# Designing a minibinder against Giardia cathepsin B-like CP1

The target is cathepsin B-like CP1 from Giardia intestinalis.

Target sequence: MALSLLLAVVCAKPLVSRAELRRIQALNPPWKAGMPKRFENVTEDEFRSMLIRPDRLRARSGSLPPISITEVQELVDPIPPQFDFRDEYPQCVKPALDQGSCGSCWAFSAIGVFGDRRCAMGIDKEAVSYSQQHLISCSLENFGCDGGDFQPTWSFLTFTGATTAECVKYVDYGHTVASPCPAVCDDGSPIQLYKAHGYGQVSKSVPAIMGMLVAGGPLQTMIVVYADLSYYESGVYKHTYGTINLGFHALEIVGYGTTDDGTDYWIIKNSWGPDWGENGYFRIVRGVNECRIEDEIYAVYLD

Starting binder sequence: MTLRERFEEQLRILKYLIRTLEANVKSDNTEARGYIRQAKMHYIFARVAFRAGDDEEVEFHLARVKKNVARAQEAMAR

Structure prediction before any mutation:
Amino acid sequence: MALSLLLAVVCAKPLVSRAELRRIQALNPPWKAGMPKRFENVTEDEFRSMLIRPDRLRARSGSLPPISITEVQELVDPIPPQFDFRDEYPQCVKPALDQGSCGSCWAFSAIGVFGDRRCAMGIDKEAVSYSQQHLISCSLENFGCDGGDFQPTWSFLTFTGATTAECVKYVDYGHTVASPCPAVCDDGSPIQLYKAHGYGQVSKSVPAIMGMLVAGGPLQTMIVVYADLSYYESGVYKHTYGTINLGFHALEIVGYGTTDDGTDYWIIKNSWGPDWGENGYFRIVRGVNECRIEDEIYAVYLD
Amino acid sequence: MTLRERFEEQLRILKYLIRTLEANVKSDNTEARGYIRQAKMHYIFARVAFRAGDDEEVEFHLARVKKNVARAQEAMAR
């Protein structure tokens, strides 16, 4: 019988197609859809492996309630109409990175926030790249390439810390299982660790999130991913096509603004490489909890 | 004064100091701006702790606000 051979010939479904692109474009979304080179050879299953599986989310509350607008307004009043970390701290800006096939966005976004805040607060004299790989491999309360969550991630960065990307380079680009926790830097030297000193959740309040960006710099969030995001080229993304939640994706919020025609947006640093979106960033509608982006926001302090 | 009244007075003074430092810091004084930003973060967390009635967390964050305000003042005097 050749039934097992017939099953072995079944081709993987491509993530992007011109037929789906035309369906998206026919809906006239407020953003430019195209066929990004980043995903032209990516299957739907490979894309799902880049995301956080829903059963890998295990949030626990911290000791304090979420930060509210009342606390933020003590120091940020009025909240400015726009903020972009890249304009305020250009010396701290690094290229957007690419997580590859590993579902490690939780590590890329957290390390991005950590490094950006260390630079903005003058703790690092120059921008330092911190290691996603050390966090992915060594945080036992997260799930490596299967995903992770805010609390165990920031707990690890607080109690264990991060090392530099020069010490432990990213090696899971093409993997779906995290590489082992290293005991030493890639060159054999001892690992040096740098700690966060605490973290907290920002309340589900657009002004509070905006004010916290201004006061403290980038924040970490998570979204629901629909397949139309993979077609994003530019503009202010709004979920337009498809109903299937493919998974969750952790991201770095770096700012906000309003378009000339009055659309409010968040500015998001992604981890799908610099050739995706707006130089590895995207903008997403602000104020309507688009893709749940305003549901859970985390801030960190480093002193 | 009660402990919580003392916290409110310290928070009020530190808020004024942070806002004054921020208004006067030069844009190229990256060291002082870093300390001001850290003071702002600890101030916000101190206010959250105060609302929650967590006196130990208020003390922890107030100490860090004071430390960072002092460091910002030193960096601005240079």
């Amino acid at each position: 019988m050749a039934l097992s051979l017939l099953l072995a010939v079944v081709c993987a479904k491509p993530l992007v197609s011109r037929a789906e692109l035309r369906r998206i474009q026919a809906l006239n979304p407020p953003w430019k859809a195209g066929m990004p080179k980043r995903f032209e050879n990516v299957t739907e299953d490979e894309f799902r492996s880049m995301l956080i599986r829903p059963d890998r989310l295990r949030a626990r509350s911290g000791s304090l309630p979420p930060i509210s607008i009342t606390e933020v307004q003590e120091l940020v009043d009025p909240i400015p109409p726009q903020f972009d970390f890249r304009d305020e701290y250009p010396q701290c800006v690094k290229p957007a990175l690419d997580q590859g096939s590993c579902g490690s966005c939780w590590a890329f976004s957290a390390i991005g926030v950590f490094g950006d805040r260390r630079c903005a607060m003058g703790i690092d004299k120059e921008a330092v790249s911190y290691s996603q790989q050390h966090l992915i491999s060594c945080s036992l309360e997260n799930f490596g390439c299967d995903g992770g969550d805010f609390q165990p991630t920031w707990s690890f960065l607080t109690f264990t810390g991060a090392t530099t990307a020069e010490c432990v380079k990213y090696v899971d680009y093409g993997h779906t299982v995290a590489s082992p926790c290293p005991a030493v830097c890639d060159d054999g030297s001892p690992i040096q660790l740098y700690k966060a000193h605490g973290y907290g959740q920002v309340s589900k309040s657009v002004p509070a999130i905006m004010g916290m960006l201004v006061a403290g710099g980038p924040l970490q969030t998570m979204i629901v991913v629909y397949a139309d995001l993979s077609y994003y080229e530019s503009g202010v993304y709004k979920h337009t096509y498809g109903t299937i939640n493919l998974g969750f994706h952790a991201l770095e919020i770096v700012g906000y603004g309003t378009t000339d025609d009055g659309t409010d947006y968040w500015i998001i640093k992604n981890s799908w490489g610099p050739d995706w979106g707006e130089n590895g960033y995207f903008r997403i509608v602000r104020g309507v909890n688009e893709c749940r982006i305003e549901d859970e926001i985390y801030a960190v302090y480093l002193d | 004064m009660t402990l919580r009244e003392r916290f409110e007075e310290q928070l009020r003074i530190l808020k004024y100091l942070i806002r004054t430092l921020e208004a006067n810091v030069k844009s190229d004084n990256t060291e002082a701006r870093g300390y001001i930003r850290q003071a702002k973060m600890h101030y916000i967390f101190a206010r959250v702790a105060f609302r929650a009635g967590d006196d130990e967390e208020v003390e922890f964050h107030l100490a860090r606000v004071k430390k960072n305000v002092a460091r910002a003042q030193e960096a601005m005097a240079r």

Every structure and binding outcome described here comes from computation rather than experiment.

## Candidate 1: Met41Val

Should the Met41Val variant be considered a downgrade from the starting binder?

Prediction: No, an upgrade.

In the binder's second helix, Met41 rests against target Met212 and Gly216. Valine meets target Tyr301 instead, while binder His42 gains a hydrogen bond to target Asp303 and binder Ile18 reaches target Leu75. The shorter side chain may let the binder settle more snugly. This becomes the working design.

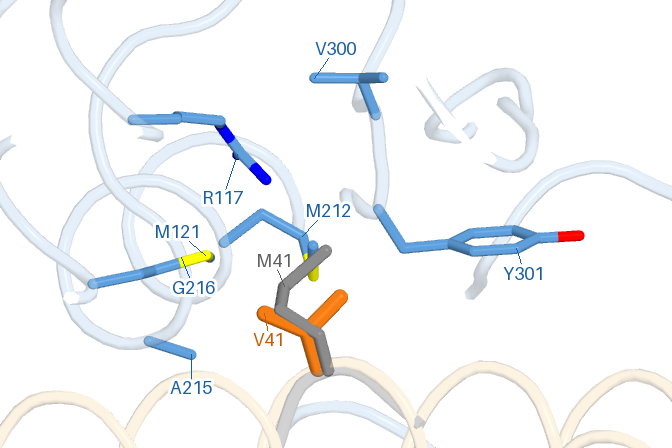
Met41Val near target Met212, Gly216 and Tyr301, with the old side chain gray, the new one orange and target residues blue. The close-ups each come from a single predicted structure, whose polar contacts are dashed; the text goes by what most predictions agree on, which may be fewer bonds.

## Candidate 2: Arg37Phe/His42Met/Arg51Ile

Good or bad for binding: Arg37Phe/His42Met/Arg51Ile?

Prediction: Very bad.

All three positions lie in the binder's second helix. Arg37 hydrogen-bonds to target Tyr89 and nearby backbone, His42 bonds to target Asp303, and Arg51 forms a salt bridge with target Glu71. The mutant cannot be placed reliably on the target, plausibly because hydrophobic side chains cannot replace these polar links. No single mutation can be blamed, and none is kept.

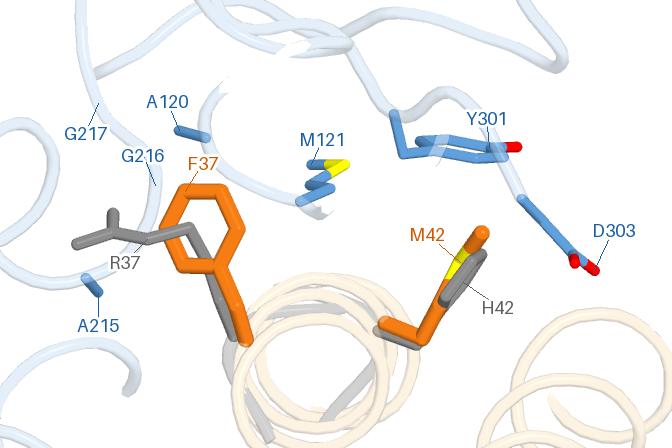
Arg37Phe and His42Met near target Met121, Ala215, Tyr301 and Asp303.

## Candidate 3: Gln38Trp

Assume Gln38Trp is introduced. Is binding to the target predicted to drop?

Prediction: Yes, sharply.

Binder Gln38, in the second helix, touches target Met121, Ile123 and Asp303. Tryptophan leaves Ile123 and spreads across target Val300, Tyr301 and Leu302, while binder Arg37 loses contact with target Ala120 and Met121. The rigid, bulky ring may displace its neighbours. The working design keeps glutamine.

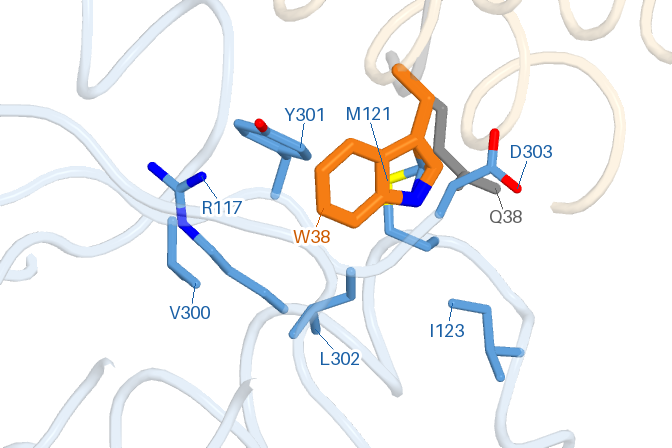
Gln38Trp among target Met121, Ile123, Tyr301 and Asp303.

## Candidate 4: Gly34Leu

Does Gly34Leu hurt or help binding to the target?

Prediction: It hurts.

Gly34, early in the binder's second helix, only grazes the target. Leucine presses against target Met121 and Gly122, but binder Arg37 loses its hydrogen bond to the backbone of target Ala215, and binder Gln38 leaves target Ile123. Having no side chain here probably lets the helix approach closely. Glycine stays.

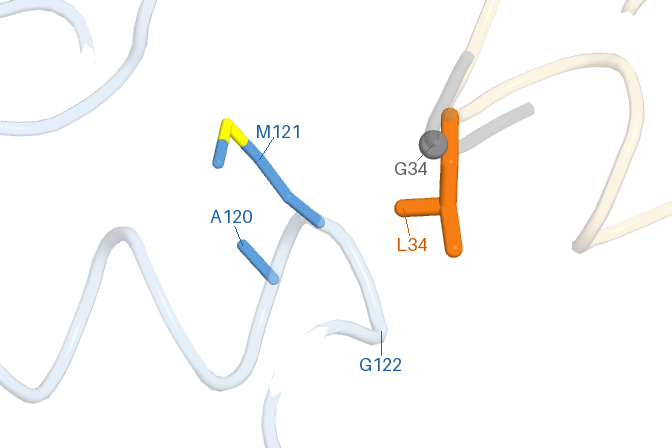
Gly34Leu beside target Ala120, Met121 and Gly122.

## Candidate 5: Ile44Phe/Phe45Tyr/Ala52Glu

Does Ile44Phe/Phe45Tyr/Ala52Glu give better predicted affinity than the working design has?

Prediction: No, far poorer affinity.

Along the binder's second helix, Phe44 keeps isoleucine's partners and adds target Leu75 and Ala215. Tyr45 hydrogen-bonds to the backbone of target Gly200 but leaves Tyr199, and Glu52 touches target Pro65 as alanine does. Binder His42 loses its bond to the side chain of target Asp303. Crowding of a hydrophobic patch is one possible cause, though the mutations' effects cannot be separated. All are discarded.

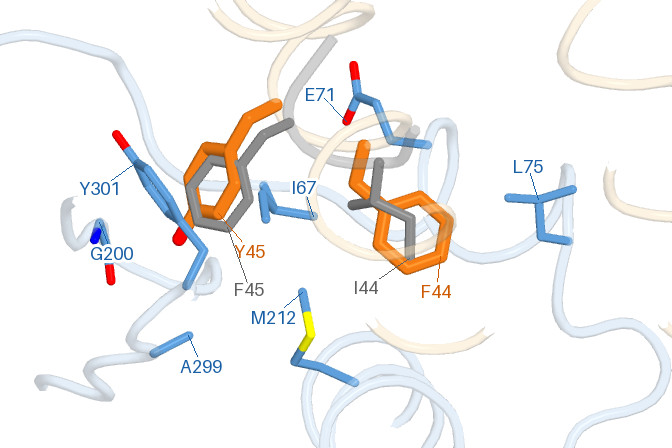
Ile44Phe and Phe45Tyr with target Ile67, Leu75, Gly200, Met212 and Tyr301.

## Candidate 6: Thr30Leu/Gln38Arg/Arg64Tyr

Is Thr30Leu/Gln38Arg/Arg64Tyr a downgrade from the working design?

Prediction: No, an upgrade.

Binder Arg38 retains glutamine's contacts with target Met121 and Ile123, adding a hydrogen bond to the Met121 backbone and a salt bridge with target Asp303. Unlike tryptophan, arginine is flexible and positive, which may suit this acidic spot. In the binder's third helix, Tyr64 still touches target Asp303 and adds His197. In its second, Leu30 brushes target Gln91, where threonine has no steady partner. Credit belongs to the set, which joins the working design.

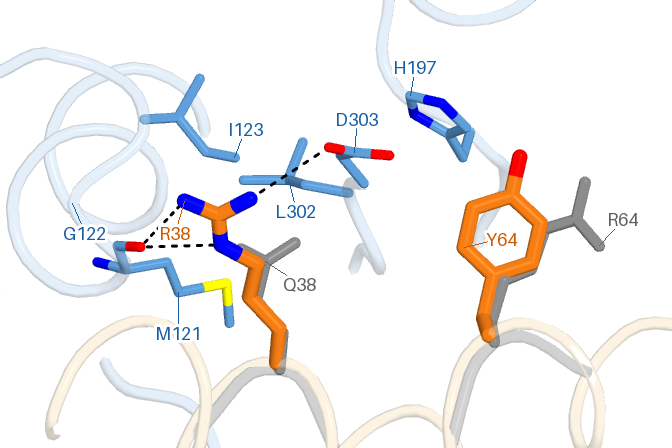
Gln38Arg and Arg64Tyr near target Met121, His197 and Asp303.

## Candidate 7: Lys40Met/Asp54Phe

Is Lys40Met/Asp54Phe good or bad for binding?

Prediction: Good.

Both binder positions keep their partners: residue 40, in the second helix, lies against target Leu75 and Ala215, and residue 54, in a loop, against target Leu64. Hydrophobic side chains probably match these nonpolar surfaces better than charged ones, although neither mutation is tested alone. Binder Arg19 and Arg33 also gain hydrogen bonds to the target backbone at Asp77 and Glu88, while binder Arg37 loses some packing. Both mutations are carried forward.

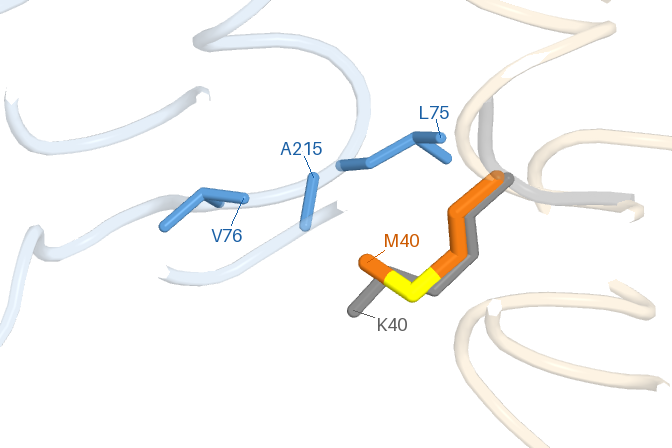
Lys40Met beside target Leu75, Val76 and Ala215.

## Candidate 8: Val48Gln/Ala49Thr

Suppose Val48Gln/Ala49Thr is introduced. Is binding expected to fall?

Prediction: No, it should stay about level.

In the binder's second helix, Gln48 keeps valine's contacts with target Ile67 and Glu71, reaches Leu64 and hydrogen-bonds to the Pro65 backbone. Residue 49 only skims target Leu64 either way. Losses elsewhere, including binder Ile44's contact with target Leu75, may offset the gains. Neither mutation is kept.

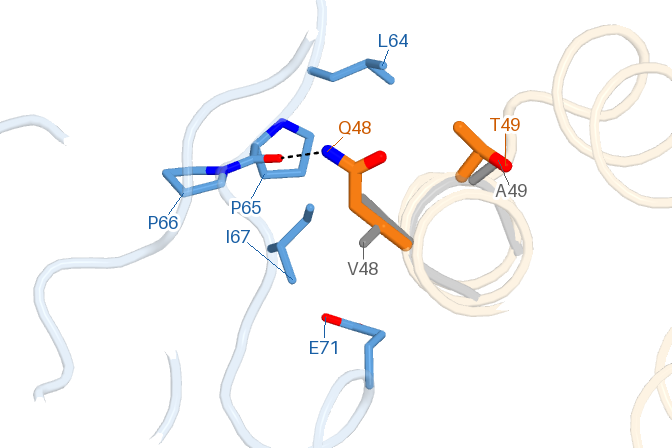
Val48Gln and Ala49Thr near target Leu64, Pro65, Ile67 and Glu71.

## Candidate 9: Arg38Gln/Phe45Asp

Would you say Arg38Gln/Phe45Asp hurts or helps binding?

Prediction: It hurts severely.

Returning binder position 38 to glutamine removes the salt bridge with target Asp303. Binder Phe45 nestles among target Ile67, Tyr199, Gly200 and Tyr301, whereas aspartate holds only Tyr301. Since earlier working designs tolerate Gln38, the likelier culprit is the small, charged side chain in a hydrophobic site, though it is not tested separately. The pair is rejected.

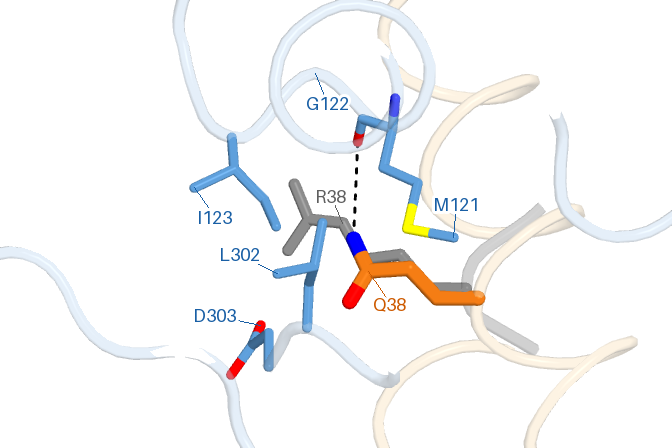
Arg38Gln with target Met121, Gly122 and Asp303.

## Candidate 10: Arg51Gly/Phe60Asn

Does Arg51Gly/Phe60Asn improve on the working design's predicted affinity?

Prediction: No, affinity is about equal.

Binder Gly51 gives up arginine's salt bridge with target Glu71 and hydrogen bond to the Pro66 backbone. In the binder's third helix, Asn60 loses phenylalanine's contact with target Tyr301. The only gain is binder Val48 touching target Leu64, so the contacts do not readily explain the even result. The working design is unchanged.

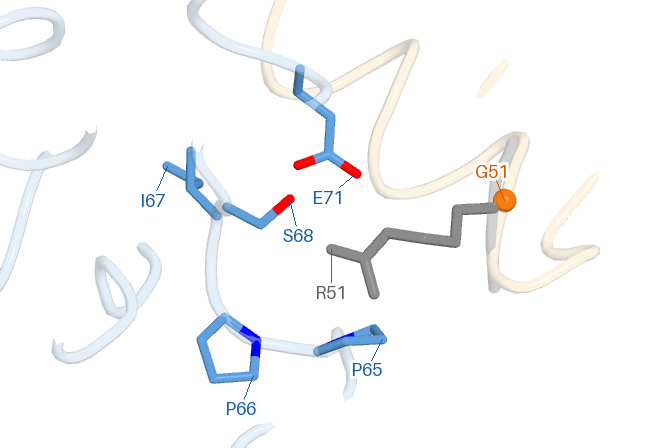
Arg51Gly near target Pro66 and Glu71.

## Candidate 11: Ile44Trp

Should Ile44Trp count as a downgrade from the working design?

Prediction: Yes, a downgrade.

Binder Ile44 sits among target Ile67, Glu71, Val72, Leu75 and Met212. Tryptophan keeps these and adds target Val76, Ala215 and backbone hydrogen bonds. However, binder Arg19 and Arg33 lose their bonds to the target backbone at Asp77 and Glu88. The large ring may shift the binder, trading distant contacts for local ones. Isoleucine stays.

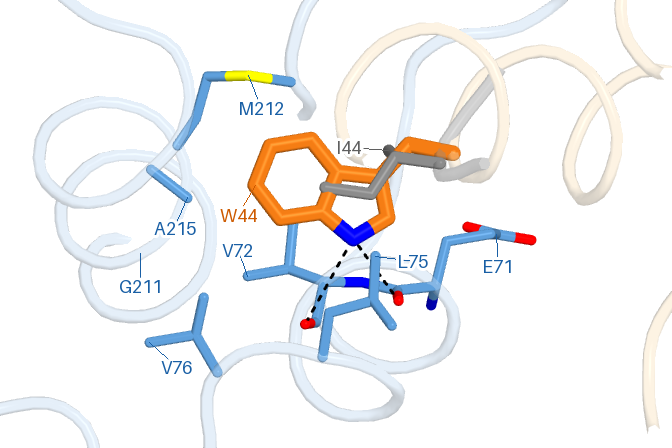
Ile44Trp among target Glu71, Val72, Leu75, Val76 and Met212.

## Candidate 12: His61Met

Good or bad for binding: His61Met?

Prediction: Neither good nor bad.

From the binder's third helix, histidine and methionine both lean on target Tyr301, while binder Phe60 switches from that residue to target His197 in the mutant. Simple packing seems sufficient at position 61. The mutation is not adopted.

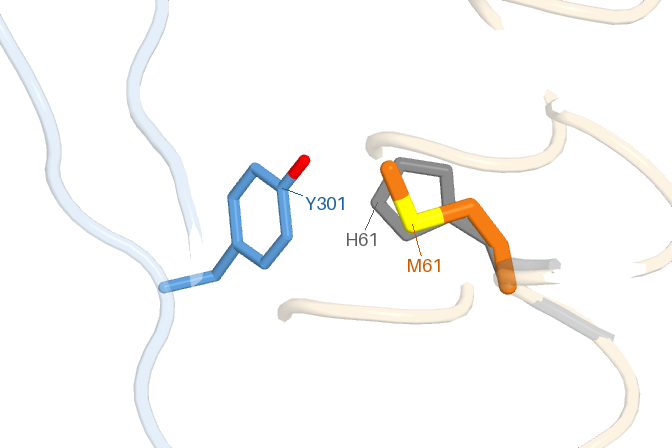
His61Met beside target Tyr301.

## Candidate 13: Arg71Lys

If the binder carries Arg71Lys, is binding predicted to drop?

Prediction: No, it stays roughly level.

Neither side chain makes lasting contact with the target from this third-helix position, and the positive charge is preserved, which probably explains the result. The working design retains arginine.

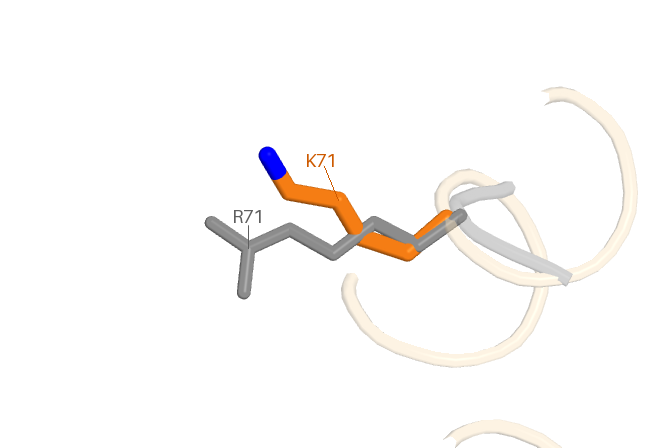
Arg71Lys, with no target residue near enough to be drawn.

## Candidate 14: Arg51Ala

Does Arg51Ala hurt or help binding?

Prediction: Neither.

Alanine loses binder Arg51's hydrogen bond to the backbone of target Pro66 and only grazes its salt-bridge partner, target Glu71. Together with the glycine variant, this suggests those links add little, perhaps because water competes for them. It also points toward positions 37 and 42 in candidate 2, though isoleucine at 51 could have its own cost. Arginine stays.

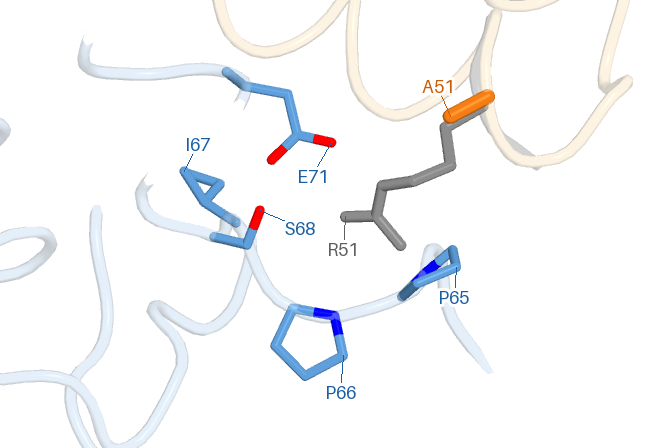
Arg51Ala near target Pro65, Pro66 and Glu71.

## The resulting design

The best design overall is candidate 7, carrying Thr30Leu/Gln38Arg/Lys40Met/Met41Val/Asp54Phe/Arg64Tyr. It is predicted to bind far better than the starting binder, and its interface is modelled with confidence.

Final sequence: MTLRERFEEQLRILKYLIRTLEANVKSDNLEARGYIRRAMVHYIFARVAFRAGFDEEVEFHLAYVKKNVARAQEAMAR

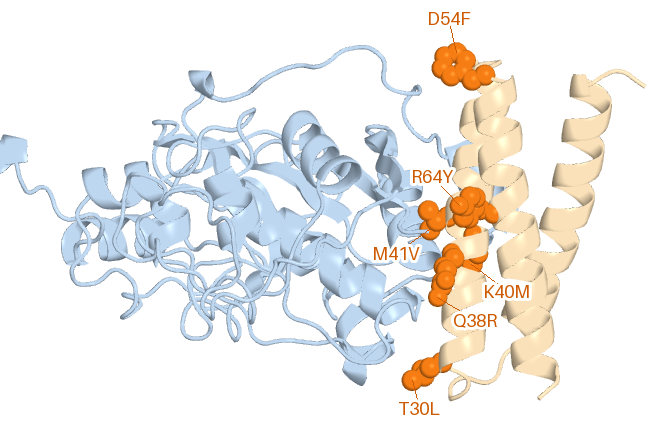
The final complex, with the target pale blue, the binder pale orange and side chains that differ from the start as orange spheres.

## What this target wants from a binder

The predictions favor an interface carried by the binder's second helix, with a hydrophobic centre of well-matched size. Compact Val41 meets target Met121 and Tyr301, branched Ile44 fits among target Ile67, Leu75 and Met212, and aromatic Phe45 lies against target Tyr199 and Tyr301. Nonpolar Met40 and Phe54, favored as a pair, cover target Leu75 and Leu64.

Around this centre, the favored designs use polar side chains: Arg37 toward target Tyr89 and the Ala215 backbone, and Arg38 and His42 toward target Asp303. Binder Lys15, Tyr43 and Arg47 engage target Glu74, but their importance is untested. Binder positions 48, 49, 51, 60, 61 and 71 accept some substitutions with little predicted change.

The predictions disfavor leucine in place of binder Gly34 and tryptophan at 38 or 44. With less certainty, because those mutations come in groups, they also argue against a negative charge at 45 and hydrophobic replacements at 37 and 42. They favor side chains that fit without disturbing the rest of the interface over those that merely touch more of the target.